Substitutions at a nanobody interface with a Burkholderiaceae nucleotidyl transferase domain protein

A helical surface that mixes acidic, basic and hydrophobic side chains poses a chemical problem: a binder must cover the nonpolar patches without stranding charged groups away from water or a partner. This nanobody faced such a site on a polymerase nucleotidyl transferase domain-containing protein from Burkholderiaceae. All structures and binding effects described here were computed, not measured.

Target sequence, possibly one domain of the protein: MRPSEALARHRVEVLRILDAAGVQSVRVFGSVARGEDTEESDLDLWIDAPPGFTLLDLGRLIADLKELLGVPVDIGTGFRTQRIADDVARDAKPLRVWLASMADGEGNAT

Starting nanobody, numbered sequentially along the chain: EVKLVESGGGLVQPGGSLRLSCAASGSISRFVILGWYRQTPGKQRDLVADIFRSGSAFYGDSVKGRFTISRDNTKNTVYLQMNSLKPEDTAVYYCYGKNSGGDDYWGQGTQVTVSS

Folding the sequences together gives this model.
Amino acid sequence: MRPSEALARHRVEVLRILDAAGVQSVRVFGSVARGEDTEESDLDLWIDAPPGFTLLDLGRLIADLKELLGVPVDIGTGFRTQRIADDVARDAKPLRVWLASMADGEGNAT
Amino acid sequence: EVKLVESGGGLVQPGGSLRLSCAASGSISRFVILGWYRQTPGKQRDLVADIFRSGSAFYGDSVKGRFTISRDNTKNTVYLQMNSLKPEDTAVYYCYGKNSGGDDYWGQGTQVTVSS
Repeated sequence: MRPSEALARHRVEVLRILDAAGVQSVRVFGSVARGEDTEESDLDLWIDAPPGFTLLDLGRLIADLKELLGVPVDIGTGFRTQRIADDVARDAKPLRVWLASMADGEGNAT
Repeated sequence: EVKLVESGGGLVQPGGSLRLSCAASGSISRFVILGWYRQTPGKQRDLVADIFRSGSAFYGDSVKGRFTISRDNTKNTVYLQMNSLKPEDTAVYYCYGKNSGGDDYWGQGTQVTVSS
């Protein structure tokens, strides 16, 4: 299953996992954001880490999403990835906007 | 085959507390989401709380701050501690699980009645 399909299928649960982690600002980038993902693609997310968010919290979030979606998940934050931050600025879409476009079918012929 | 069985429901006065338990016949580690839903007659089941494998939890707005979900992997049990109960909390409470394959599992339900 492509990451985009898994994400759309589990949109409610994904948002609940993010809320449980205290993460409010999430963007999708990479092949999913470009509409180019394959069954071999990762789900690439960028978050603004909330206050007190640790690497352990990040690891838990990645694990919960990977278990739910059944696809590889990679999450960038401002702490680790200056080079990826430039790519995120070019491609990234707010996850909630992306999910809404998939539910409405506006970004994709259904 | 995994079965989910609820217990701990009953009649309680407003402001009281109850603790619900949900026992699984197999390992709860196979579930990526465990949780509680509730239903009043003629309405859809509403989410009360989810707990994820990591231990992170999500709560419905109407119960946030009053209810606490927890899990004990060694006992294959998930709990819902319900405090400061209100008449609006009256419902049948269902244990819920979702496995890694996306299959949903439901318990039989336990009645909680909050009566002034």

In the starting model, the target's R16 was surrounded by the binder's Y37, L47, D50, F52 and F58. The binder's I33 and K98 met target E13, while V32, R53 and S54 reached the target helix bearing R60, D64, E67 and L68. Each step was made on the running best, initially this design.

In silico, I33->W in CDR1 sharply lowered affinity for the target. Isoleucine had packed against target E13, whereas the tryptophan variant could not be placed reliably. The large indole ring probably needed more room than this part of the interface offered, and I33 stayed.

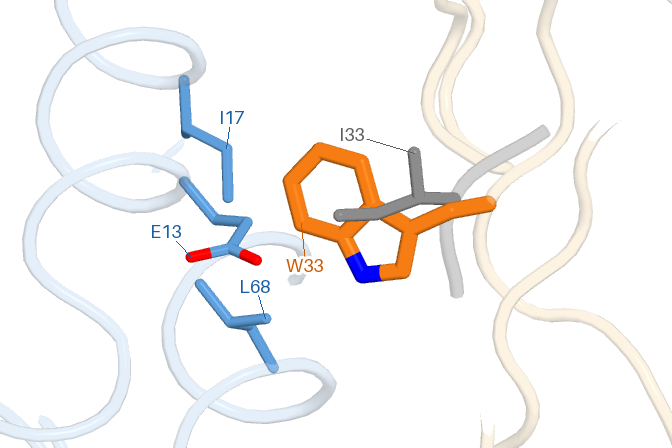
I33->W laid onto the earlier pose near target E13, I17 and L68, with the old side chain gray, the new one orange and target residues blue. Dashes in these pictures mark polar contacts in a single prediction; a bond that most other predictions lack is treated as absent in the text.

Carrying I33->L, the binder was predicted to interact more weakly than the running best. The packing on target E13 gave way to an uncertain binding mode. Leucine matches isoleucine in size but branches one carbon farther out, so shape apparently mattered as well as volume. I33 was retained.

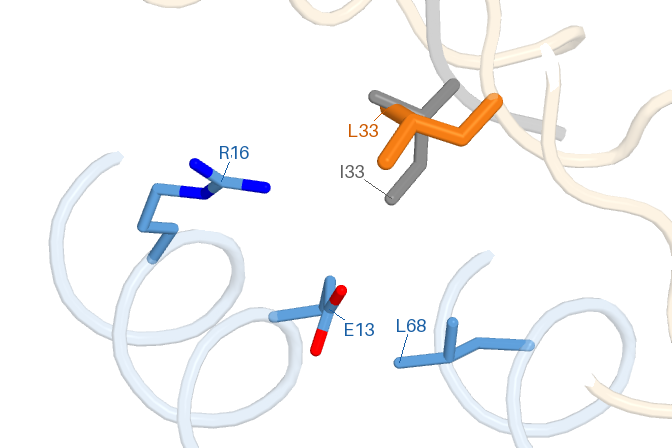
I33->L beside target E13, R16 and L68.

With F58->Q applied in CDR2, predicted binding was greatly reduced. The phenyl ring had lain against target R16 and D19, and with glutamine no dependable complex emerged. A flexible amide was presumably a poor replacement for a flat aromatic face, which pairs well with arginine. The substitution was dropped.

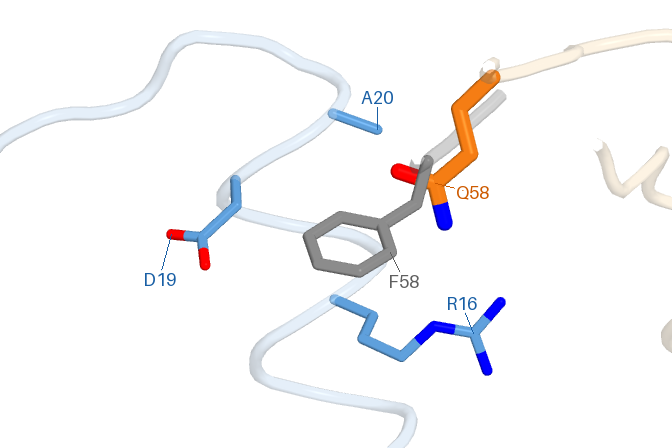
F58->Q beside target R16, D19 and A20.

Following R53->S in CDR2, the modelled complex showed improved binding. Arginine had formed a salt bridge with target E67, and serine made a hydrogen bond to the same residue. Salt bridges can repay little of the cost of desolvating and immobilizing a long side chain, which may explain why a short one did better. This variant became the running best.

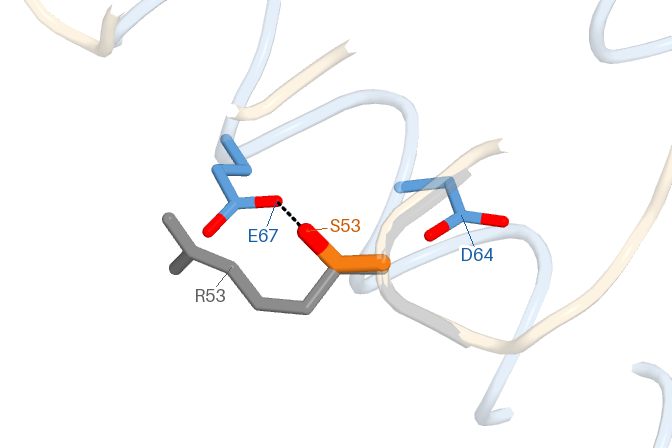
R53->S beside target D64 and E67.

The model suggested that D50->Y in CDR2 left affinity far lower than before. Aspartate had been salt-bridged to target R16, and the tyrosine variant found no convincing fit. Either the lost charge or the added bulk could have been responsible. D50 stayed.

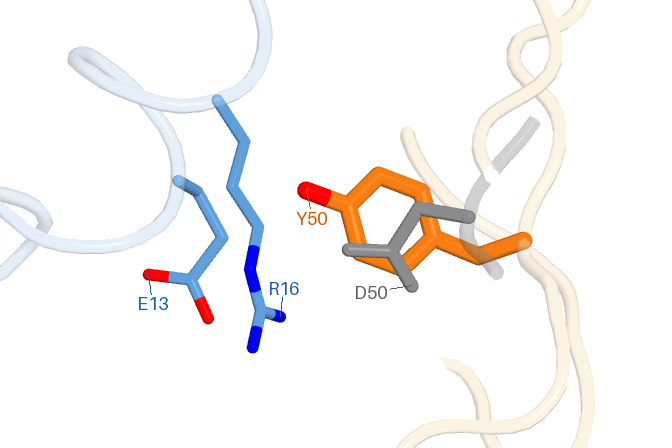
D50->Y beside target E13 and R16.

Made together in CDR2, F52->E and F58->I lowered computed affinity steeply. F52 had covered target R16, I17 and A20, and F58 had rested on R16 and D19. Without these rings the binder's position became uncertain. Lost aromatic packing was a likely cause, but this step could not divide the blame, and neither substitution was kept.

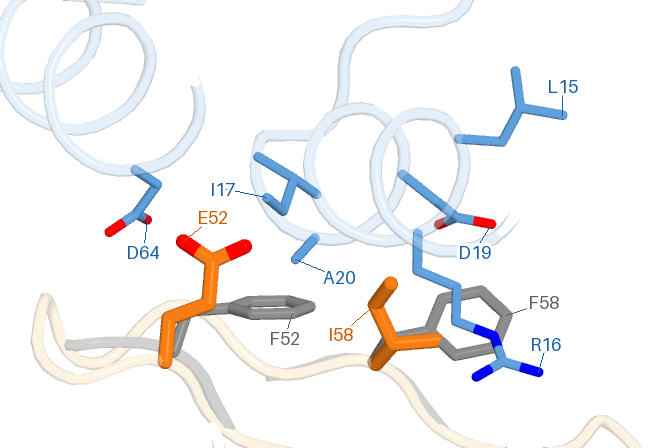
F52->E and F58->I laid onto the earlier pose near target R16, I17, D19 and A20.

Carrying S53->A, the binder formed a predicted interaction that roughly matched that of the running best. The hydrogen bond to target E67 disappeared, and alanine only grazed D64. The earlier gain therefore seemed to come from replacing arginine with something small, more than from serine's hydroxyl. S53 remained.

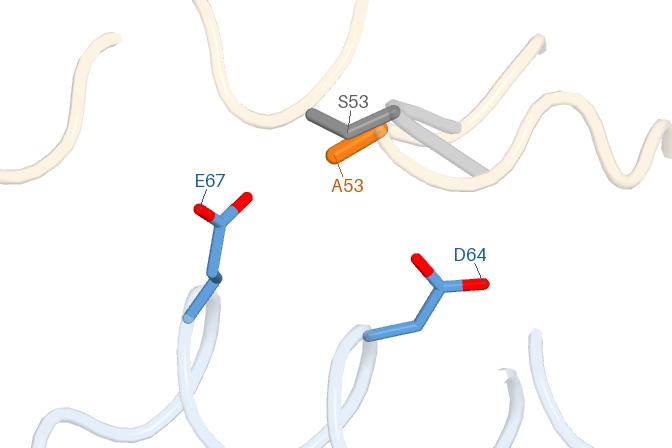
S53->A beside target D64 and E67.

With A57->I applied in CDR2, binding was presumably reduced. Both alanine and isoleucine merely brushed target A20, so the extra carbons bought no real packing. The binder's S53 gained a hydrogen bond to target D64, and the contacts did not explain the decline. A57 was kept.

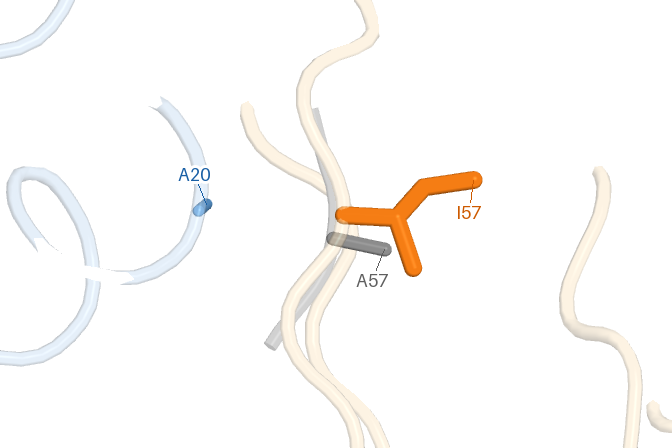
A57->I beside target A20.

Following F58->I on its own, the complex showed severely impaired binding in the prediction. The packing on target R16 and D19 was replaced by an unresolved arrangement. This substitution was thus damaging even with F52 intact. Since both polar glutamine and hydrophobic isoleucine fared badly, the position seemed to need a ring, and F58 stayed.

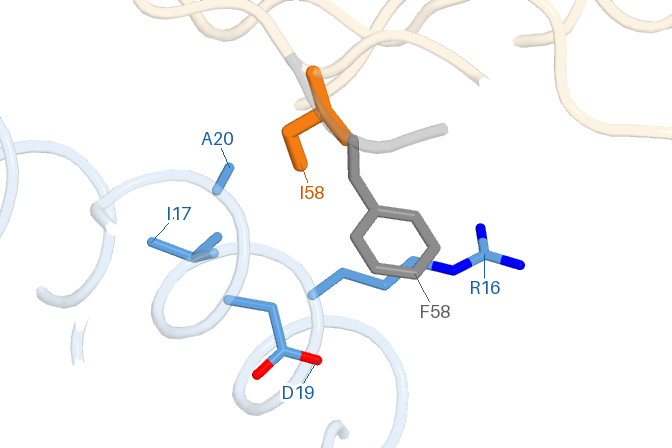
F58->I beside target R16, I17, D19 and A20.

The model suggested that F52->K left affinity much lower than before. Phenylalanine had spanned target R16, I17 and A20, while the lysine variant had no trustworthy placement. Lysine would bring a positive charge near R16 and cover the nonpolar I17 and A20 poorly, a plausible reason for the loss. F52 was retained.

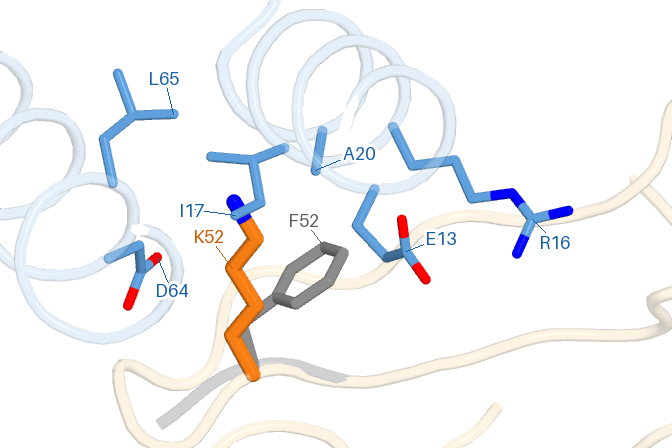
F52->K laid onto the earlier pose near target R16, I17, A20 and D64.

In silico, A57->L caused a large fall in affinity. Like isoleucine, leucine stayed at the fringe of target A20, and binder S53 again picked up a hydrogen bond to target D64. The contacts offered no explanation, though both results hinted that the loop accommodated a small residue best here. Alanine remained.

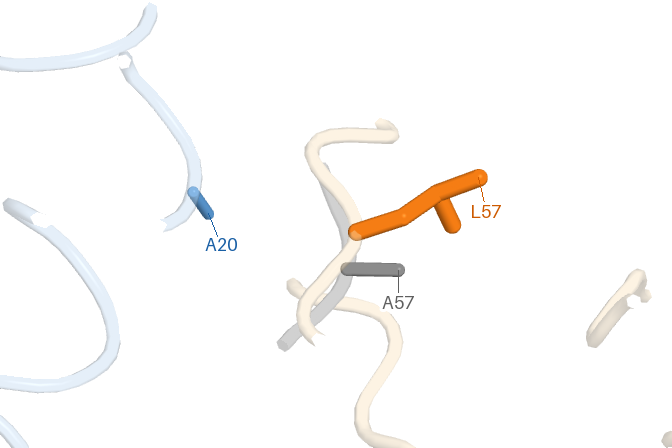
A57->L beside target A20.

Carrying D50->S, the binder was expected to hold the target about as well as the running best did. The salt bridge to target R16 was gone, and serine made no lasting contact in its place. The charge was apparently dispensable, which pointed to bulk as the trouble with tyrosine. With nothing gained, D50 stayed.

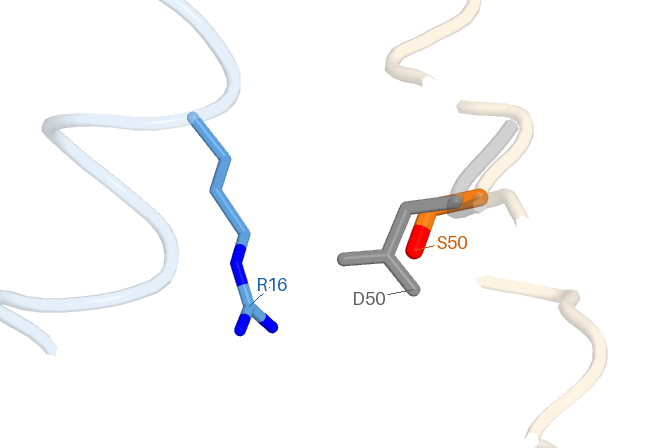
D50->S beside target R16.

With V32->P applied in CDR1, predicted binding was enhanced. In the running best, valine had packed only on target E67, whereas proline also reached L68, a contact valine had made in the starting design. The compact ring may have fitted this helix surface more closely while stiffening the loop. The variant became the new running best.

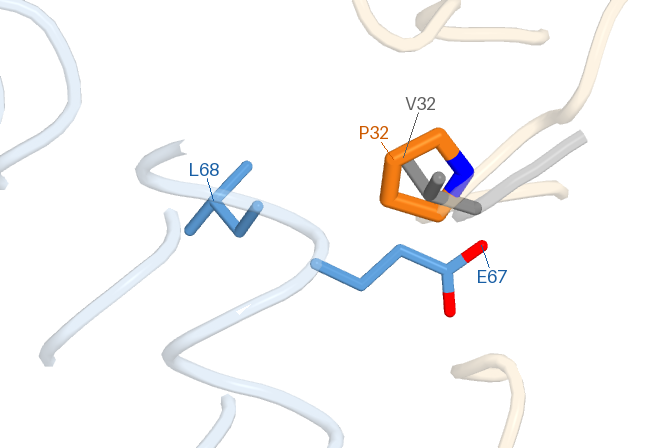
V32->P beside target E67 and L68.

Following D50->F, computed binding was heavily impaired. The salt bridge with target R16 was lost, and the model could not settle on a complex. Serine had shed the same charge harmlessly, so the losses with phenylalanine and tyrosine were best read as crowding near R16. The substitution was discarded.

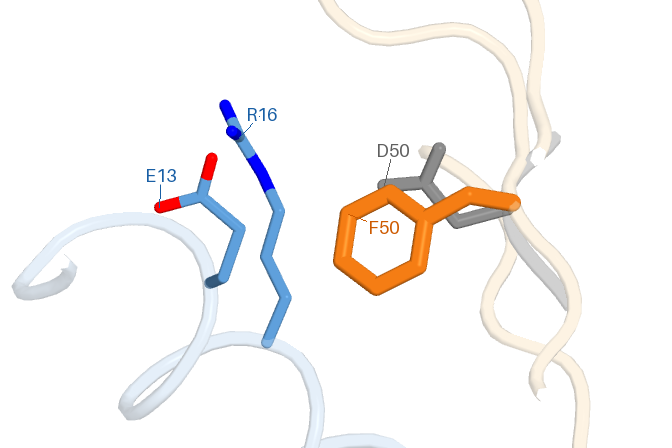
D50->F beside target E13 and R16.

The model suggested that I33->N together with F58->Y left affinity lower than before. I33 had by now been packing on target E13 and L68, but asparagine scarcely reached E13. Tyrosine preserved the packing on R16 and D19. Elsewhere, binder S56 gained a hydrogen bond to target D64, and F52 lost its contact with A20. Diminished packing at position 33 was a plausible cause, although the substitutions were not separated. The pair was set aside.

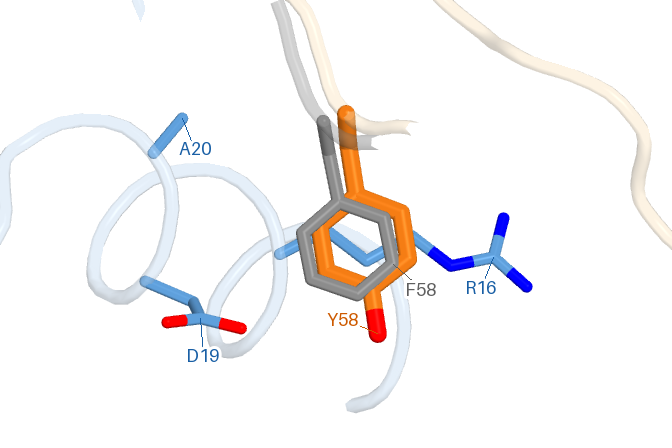
F58->Y beside target R16, D19 and A20.

In silico, P32->F weakened binding drastically. Proline had nestled against target E67 and L68, while phenylalanine left the binder's orientation in doubt. Valine and proline are both compact, so the benzyl group was probably too large for the space. P32 was retained.

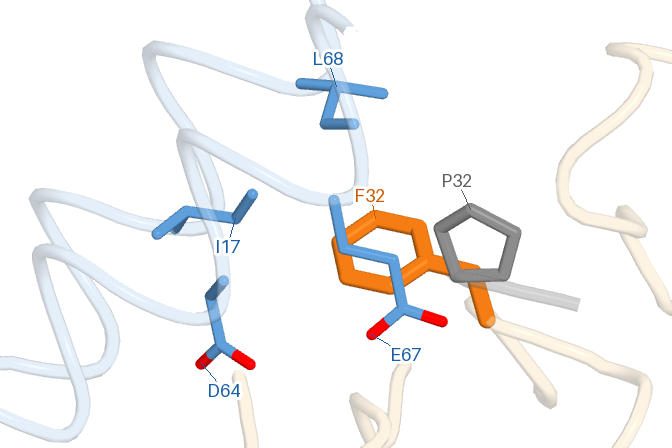
P32->F beside target I17, D64, E67 and L68.

Carrying R30->P in CDR1, the binder made a weaker predicted interaction than the running best. Either residue had only glancing contact with target E67, but binder F52 lost the packing it had been making on target D64. Proline may have bent the loop and shifted its neighbors, or the arginine's charge may have helped near this acidic patch. R30 stayed.

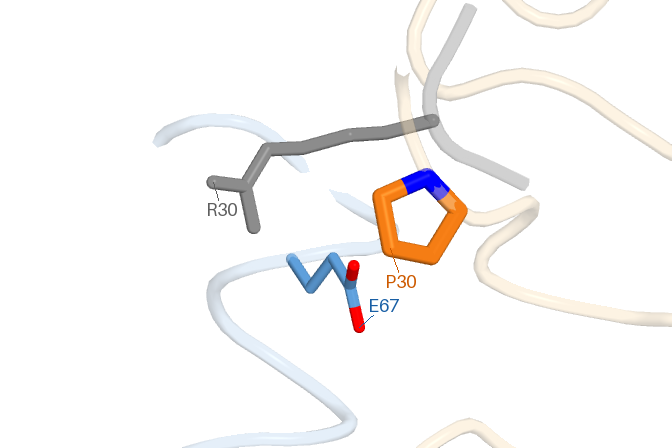
R30->P beside target E67.

With F58->Y and the CDR3 substitution K98->R applied together, binding was presumably enhanced. Tyrosine again kept the packing on target R16 and D19. Arginine retained lysine's packing and salt bridge with target E13, and it also packed on H10 and hydrogen-bonded to H10 and the backbone of R9. Binder S100 gained a backbone hydrogen bond to H10, while S53 traded its hydrogen bond to E67 for packing. The broad guanidinium group offers more hydrogen-bond donors than lysine's amine, which could account for the richer network, but neither substitution was tested alone. Both were carried forward.

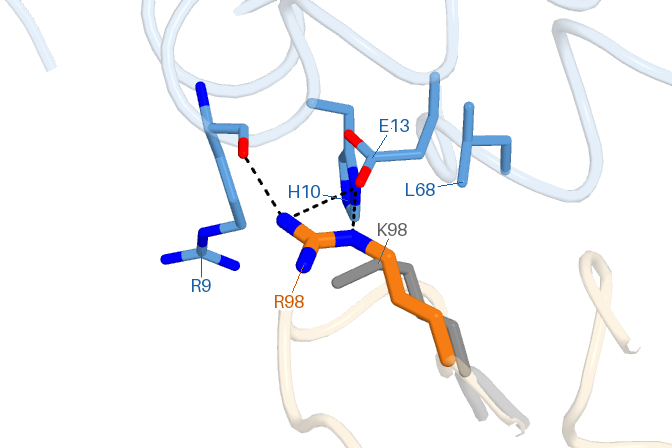
K98->R beside target R9, H10, E13 and L68.

The best design overall combined V32->P, R53->S, F58->Y and K98->R. Its interface was modelled with confidence, and its predicted binding was far better than that of the starting nanobody.

Final sequence: EVKLVESGGGLVQPGGSLRLSCAASGSISRFPILGWYRQTPGKQRDLVADIFSSGSAYYGDSVKGRFTISRDNTKNTVYLQMNSLKPEDTAVYYCYGRNSGGDDYWGQGTQVTVSS

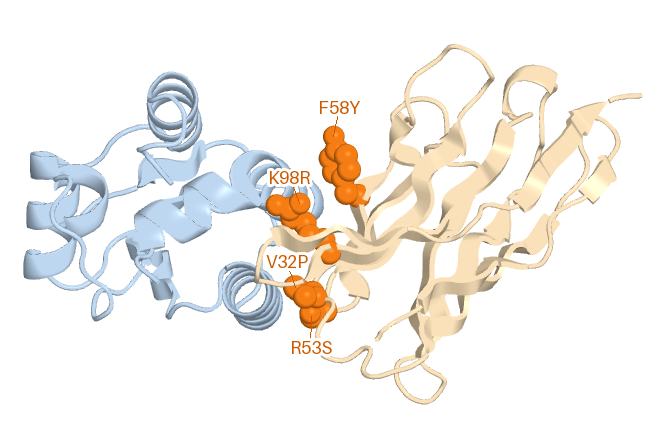
The whole final complex, with the target pale blue, the binder pale orange and side chains that differ from the start as orange spheres.

For this target, the predictions favored aromatic cover around its R16: binder F52 extending over I17 and A20, and phenylalanine or tyrosine at 58 lying against R16 and D19. They favored isoleucine at binder position 33 against target E13 and L68, and compact proline at 32 against E67 and L68. Arginine at 98, alongside Y58, linked the best design to target R9, H10 and E13. Binder Y37 and L47 on target R16, and S54 on R60 and D64, also contributed contacts but were never varied.

Small side chains were preferred elsewhere in the binder: aspartate or serine at 50, serine or alanine at 53, and alanine at 57. The predictions argued against bulky rings at 32, 33 and 50, nonaromatic replacements at 52 and 58, larger aliphatic groups at 57, and proline at 30. On this highly charged surface, a close fit appeared to count for more than keeping every salt bridge.